Changing a nanobody against a bacterial transcriptional regulator

The target is a bacterial transcriptional regulator, or one domain of it: MADELFKALADSTRRTILDELAERSGQTLFELCTRLSVKHQLRMSRQAVSQHLAVLEQAGLVESRREGRYKYHDLNVGPLQSITERWISPEETEHKS

The starting nanobody, numbered sequentially along its chain: QVQLQESGGGLVQAGGSLRLSCAASGYTYGPNFMGWYRQAPGKEREFVAAINRRGGTYYADSVKGRFTISRDNAKNTVYLQMNSLKPEDTAVYYCAALFLRRGIISFYWGQGTQVTVSS

A model of the two together, with the target as the first chain:
């Protein structure tokens, strides 16, 4: 769970994708590929960017939604926010019953 | 400017212990997390451990029970106690700081410290 969050953040390309989504929410795969190439000098295939988005979605840092025939991606910092101020670890909490 | 300085790396025999330190500076508000990642030659950098502002800790499965992360807020220093070391733990260990502010994630690395575990 938290391991997936920190794993997702290890890669510089995924962090750049998160920066883009923080700046401009609701981007399609095409929009992200274009902005990564033009603004960040990251020339990547659509497949490679899609794979990074899948990792970010699995970690909960990206959510997708469909509006018509388009799929939009949004930043979700909620999972990260939920663990920044936790007083005890999840493992300690789980042993309490 | 955020600066992270690691120390405590070295050569150790399998089964031994090492303690890494990371001194942090260059910020007005402390990071939401401090932690450790590692990178072995030819491999991707992988998560090891993290600690939040309140002392909550998070570990990769491969190090649970062997490694302990802690922090000294007075010294702005984070530690990684590594016990029962294995040759597989050989890597460059990087201190990391993560800031979450106004929905923006900022991530900083140190320069790295080599840990070598011989059999």

All structures and outcomes here are computed predictions, untested by experiment.

What does G103R do in the binder's CDR3, where glycine only grazes target A22, L75 and V77? The variant is predicted to bind more tightly and becomes the baseline. Arginine lies against target L75 and hydrogen-bonds to the backbone of L21, so its reach probably adds an anchor that glycine cannot supply.

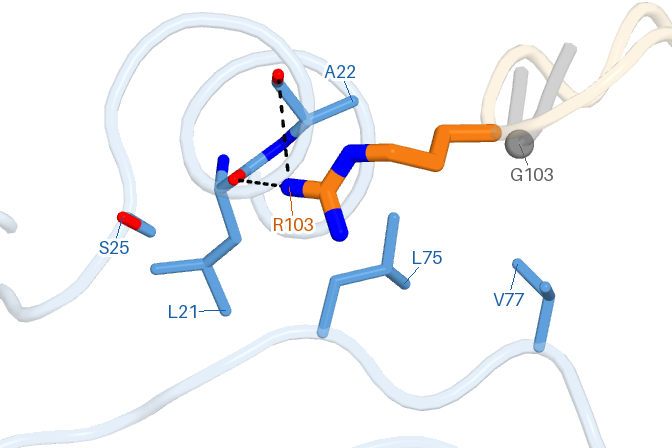
G103R near target L21, A22 and L75, with the old residue gray, the new one orange and the target blue. Each close-up shows one of several predicted models, with close polar atoms joined by dashes; some don't hold up in repeat predictions, and the text doesn't count them.

How does F33I+I105M fare, when binder F33 touches target F6, L80, I83 and T84, and binder I105 touches target L9, V77 and L80? It ranks worse, and the baseline stays. Isoleucine misses target L80, methionine trades V77 for R15 and L18, and the binder shifts. Either change could spoil the fit to this largely nonpolar surface.

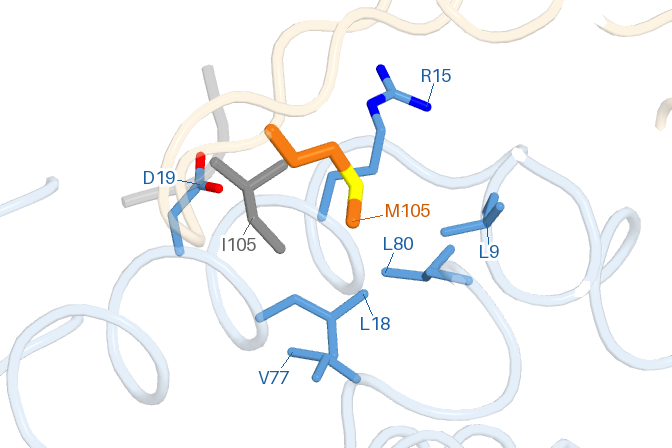
I105M among target L9, R15, L18, V77 and L80.

What about F33V+L98P, which replaces two binder residues that both touch target L80? The predicted loss is large. No reliable placement emerges, so there are no new contacts to read. Valine may leave a hollow, and proline may distort the base of CDR3.

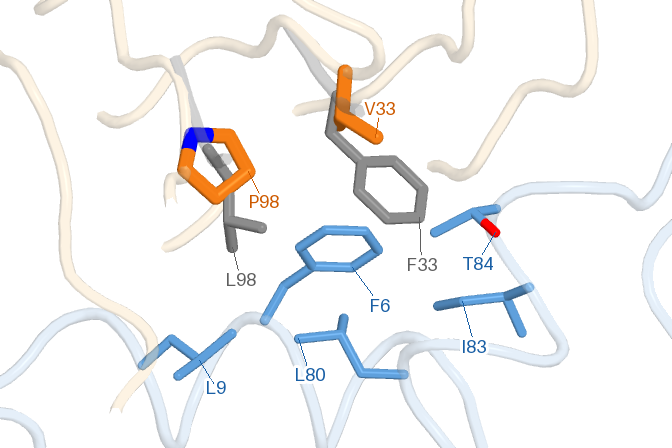
F33V+L98P laid onto the baseline's pose, near target F6, L80 and I83.

Does N32T+F107M matter, given that binder N32 meets target T84 and binder F107 meets target L9 and R15? Predicted binding is about the same, and neither change is kept. Both new residues retain those partners, suggesting that flexible methionine can cover much the same surface as the ring.

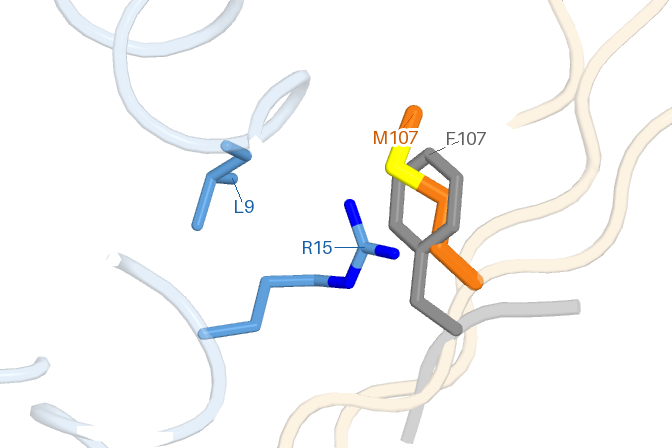
F107M beside target L9 and R15.

And N32T+R102L, which pairs that change by target T84 with one at an arginine skimming target V77 and Q81? This variant is predicted to bind more weakly. The contacts are unchanged and do not explain why. Since N32T was tolerated earlier, suspicion falls on the leucine, though it is never tested alone.

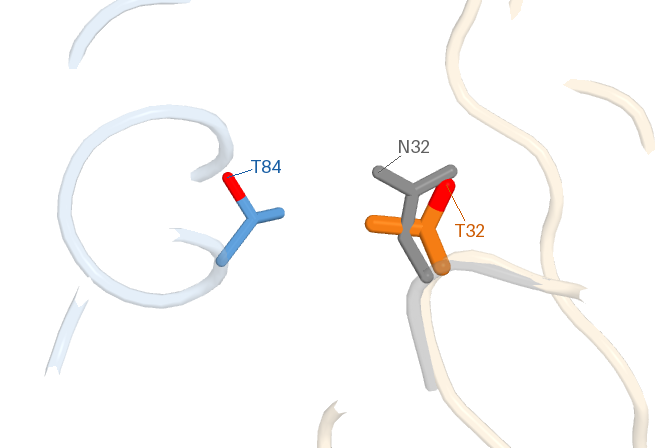
N32T beside target T84.

What follows from R54G+L100F? Binder R54 touches target E85 and W87 and hydrogen-bonds to the E85 backbone, while binder L100 rests on target V77, L80 and Q81. The variant ranks far worse. Phenylalanine keeps the same neighbors, but glycine offers only a backbone hydrogen bond to target E85. The binder shifts and its F33 and N52 lose contacts, perhaps because the arginine's support is gone or the ring is too bulky.

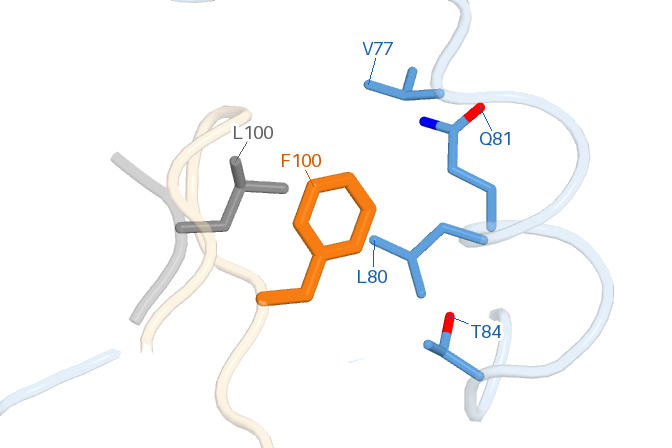
L100F against target V77, L80 and Q81.

How does that same leucine change fare in Y58L+L100F, where binder Y58 touches target A2, F6 and S89 and hydrogen-bonds to the I83 backbone? It is predicted to diminish binding greatly. Binder L58 touches target A2, F6 and W87 without that bond, and binder F100 misses target V77. Both L100F variants lose the same contacts at binder F33 and N52, which implicates the ring without isolating it.

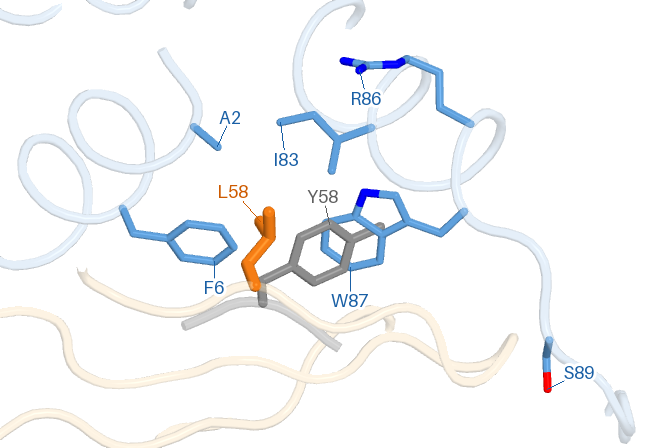
Y58L near target A2, F6, I83 and W87.

What happens with Y58A+R102G, trimming that tyrosine and the arginine near target V77 and Q81? The result is a predicted gain, and both changes join the baseline. Alanine touches target W87, glycine grazes V77, and binder F47 picks up target K7. The tyrosine's hydrogen bond is evidently dispensable. Smaller residues may let the binder settle better, but neither can take sole credit.

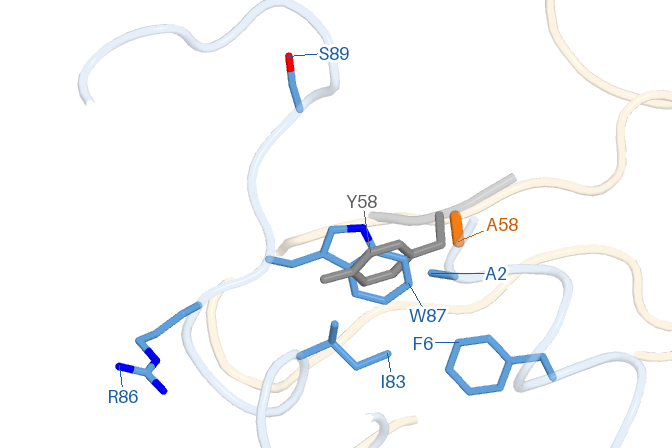
Y58A near target A2, F6, I83 and W87.

What does N52G do, when the asparagine hydrogen-bonds to the backbone of target I83 and touches W87? It brings a predicted loss. Glycine only brushes target W87, and binder N32 loses target T84. The amide probably helps fasten CDR2 to the end of a target helix.

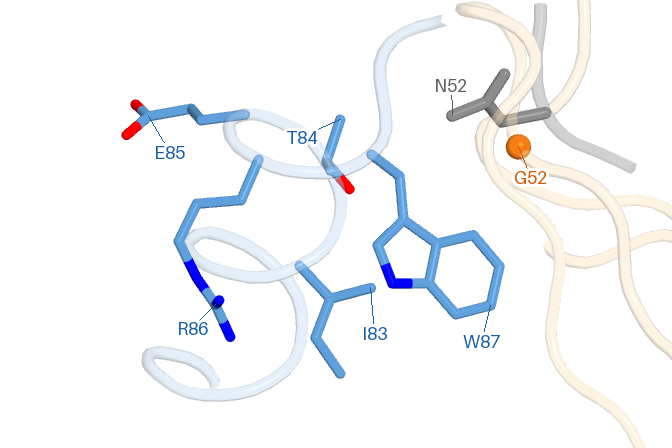
N52G beside target I83, T84 and W87.

How about G56W+S106T, where the glycine scarcely reaches target W87 and the serine has no lasting target contact? The pair is predicted to boost binding and is carried forward. Tryptophan spreads over target A2, I83, R86 and W87, and binder R54 gains contact with the last two. Threonine still has no steady partner, so the broad ring is the likelier cause.

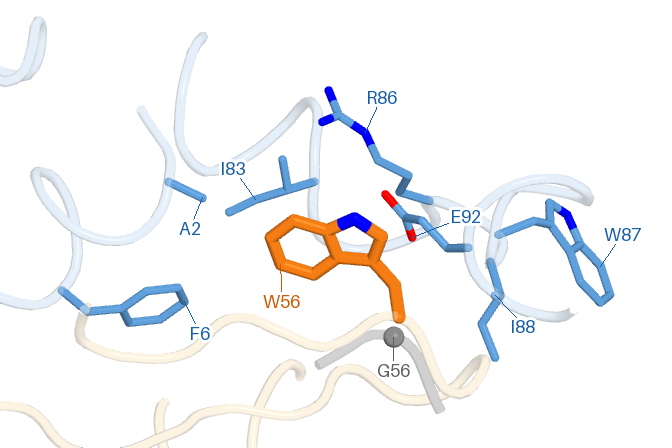
G56W among target A2, I83, R86 and W87.

What if W56G+R103G restores both glycines, replacing that ring and the arginine that meets target L21, A22 and L75? The variant is predicted to bind far more weakly. Both glycines make only glancing contact, and binder R54 loses target R86 and W87. Two anchors seem to vanish together, their shares unknown.

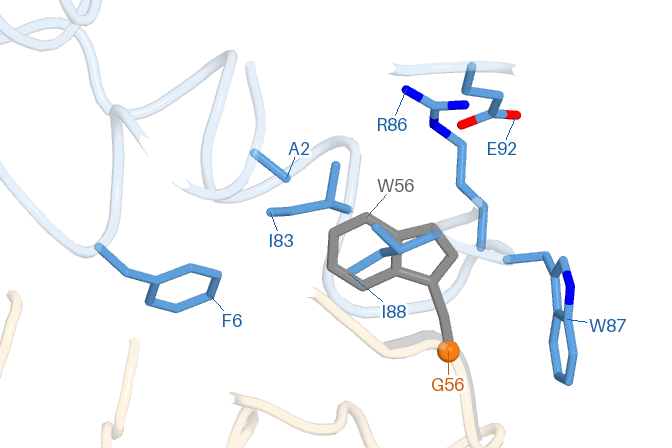
W56G near target A2, I83, R86 and W87.

What does F33M do alone, at the ring touching target F6, L80, I83 and T84? It ranks worse. Methionine keeps target F6 and T84 but misses L80 and I83, suggesting that this patch needs the ring's shape as well as its nonpolar character.

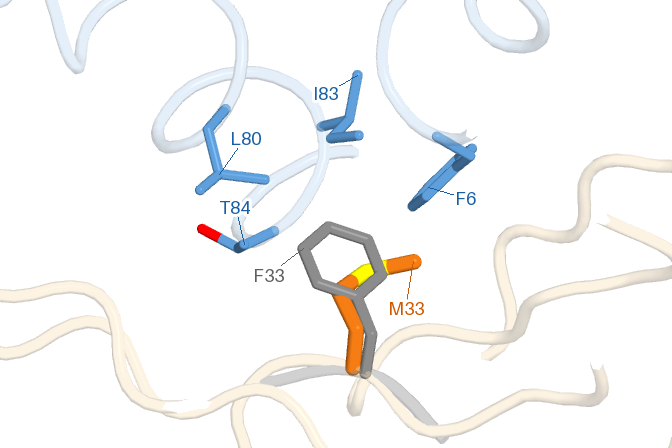
F33M among target F6, L80, I83 and T84.

Where does G55R+R103Q land, with the glycine grazing target I88 and the old arginine meeting target L21, A22 and L75? It ranks about level, and the baseline stays. Binder R55 also just grazes target I88, while glutamine keeps only L75. The hydrogen bond to target L21 may therefore matter less than reaching L75, unless the changes offset each other.

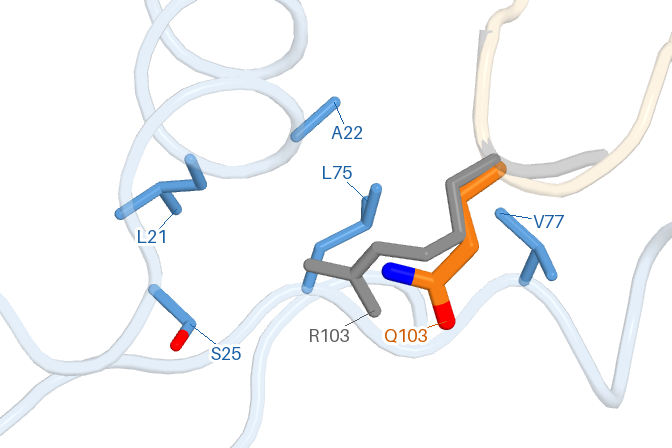
R103Q near target L21, A22 and L75.

Does Y59F matter, at a tyrosine that lightly touches target D3? Predicted binding is essentially unchanged, and tyrosine stays. Phenylalanine skims target D3 and K96, so the hydroxyl appears to contribute little.

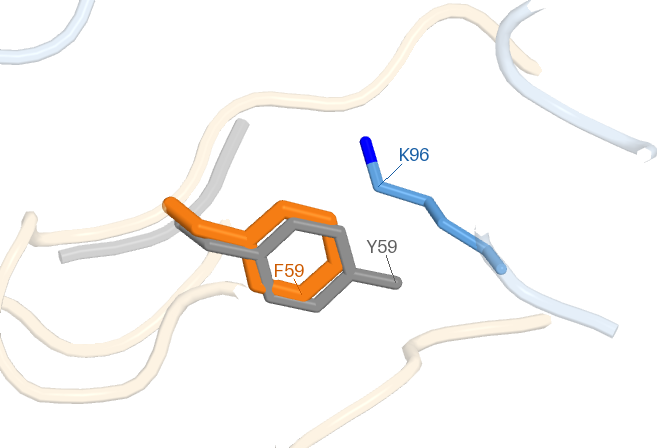
Y59F near target K96.

What comes of W56Y+R103Y, replacing the ring on target A2, I83, R86 and W87 and the arginine on target L21, A22 and L75? A predicted loss follows. Binder Y56 misses target W87, and binder Y103 exchanges the arginine's partners for target V77. Reduced coverage at either site could be responsible.

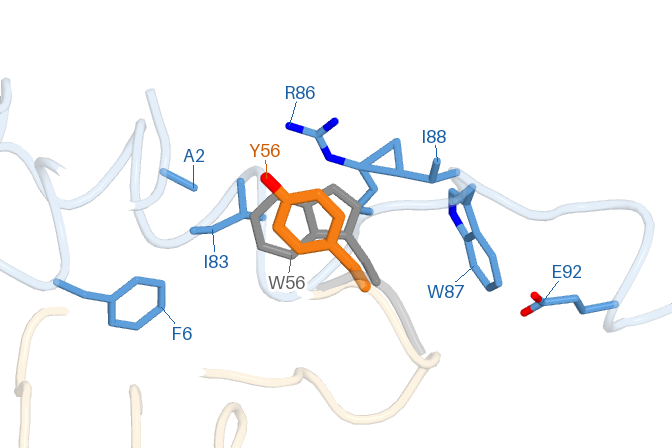
W56Y among target A2, I83, R86 and W87.

How does F33N+I105R fare, changing the ring on target F6, L80, I83 and T84 and the isoleucine on target L9 and L80? It ranks far worse, with no dependable bound arrangement. Burying polar and charged groups against nonpolar side chains probably costs them their water without offering partners in return.

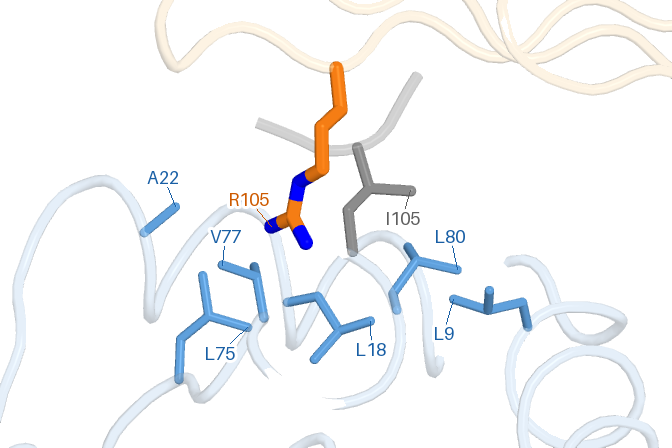
I105R laid onto the baseline's pose, near target L9, L18 and L80.

The best design carries G56W+A58 in CDR2, the alanine coming from Y58A, and R102G+G103R+S106T in CDR3. It has a confidently modelled interface and is predicted to bind far more tightly than the start: QVQLQESGGGLVQAGGSLRLSCAASGYTYGPNFMGWYRQAPGKEREFVAAINRRGWTAYADSVKGRFTISRDNAKNTVYLQMNSLKPEDTAVYYCAALFLRGRIITFYWGQGTQVTVSS

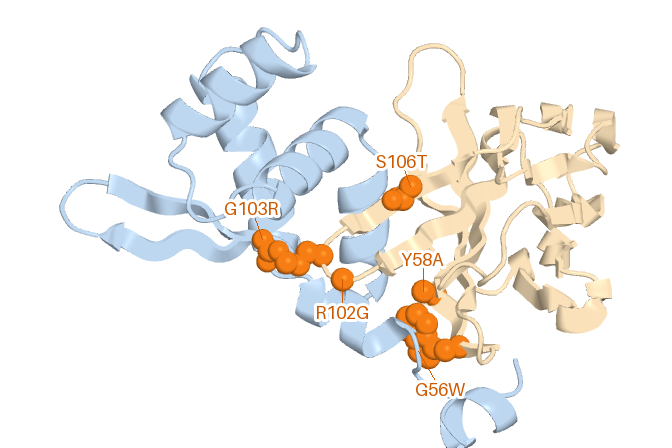
The final complex, with the target pale blue, the binder pale orange and side chains that differ from the start as orange spheres.

The predictions favor a closely fitted nonpolar center over target F6, L9, L80 and I83. On the binder, that means phenylalanine at 33, supported by aliphatic L98, L100 and I105. The binder's framework aromatics Y37, F47 and W109 also make contact but are untested.

Around that center, they favor binder N52 and R54 for hydrogen bonds to the target backbone, tryptophan at 56 reaching target W87, and a long, flexible side chain at 103 reaching target L75. Small residues at binder 58 and 102 do well together, while 32, 55, 59 and 107 appear to allow some variation. The predictions argue against smaller or polar replacements for binder F33, and against stripping the anchors back to glycine. Proline at 98, phenylalanine at 100, leucine at 102 and arginine at 105 also look unfavorable, though each is seen only alongside another change.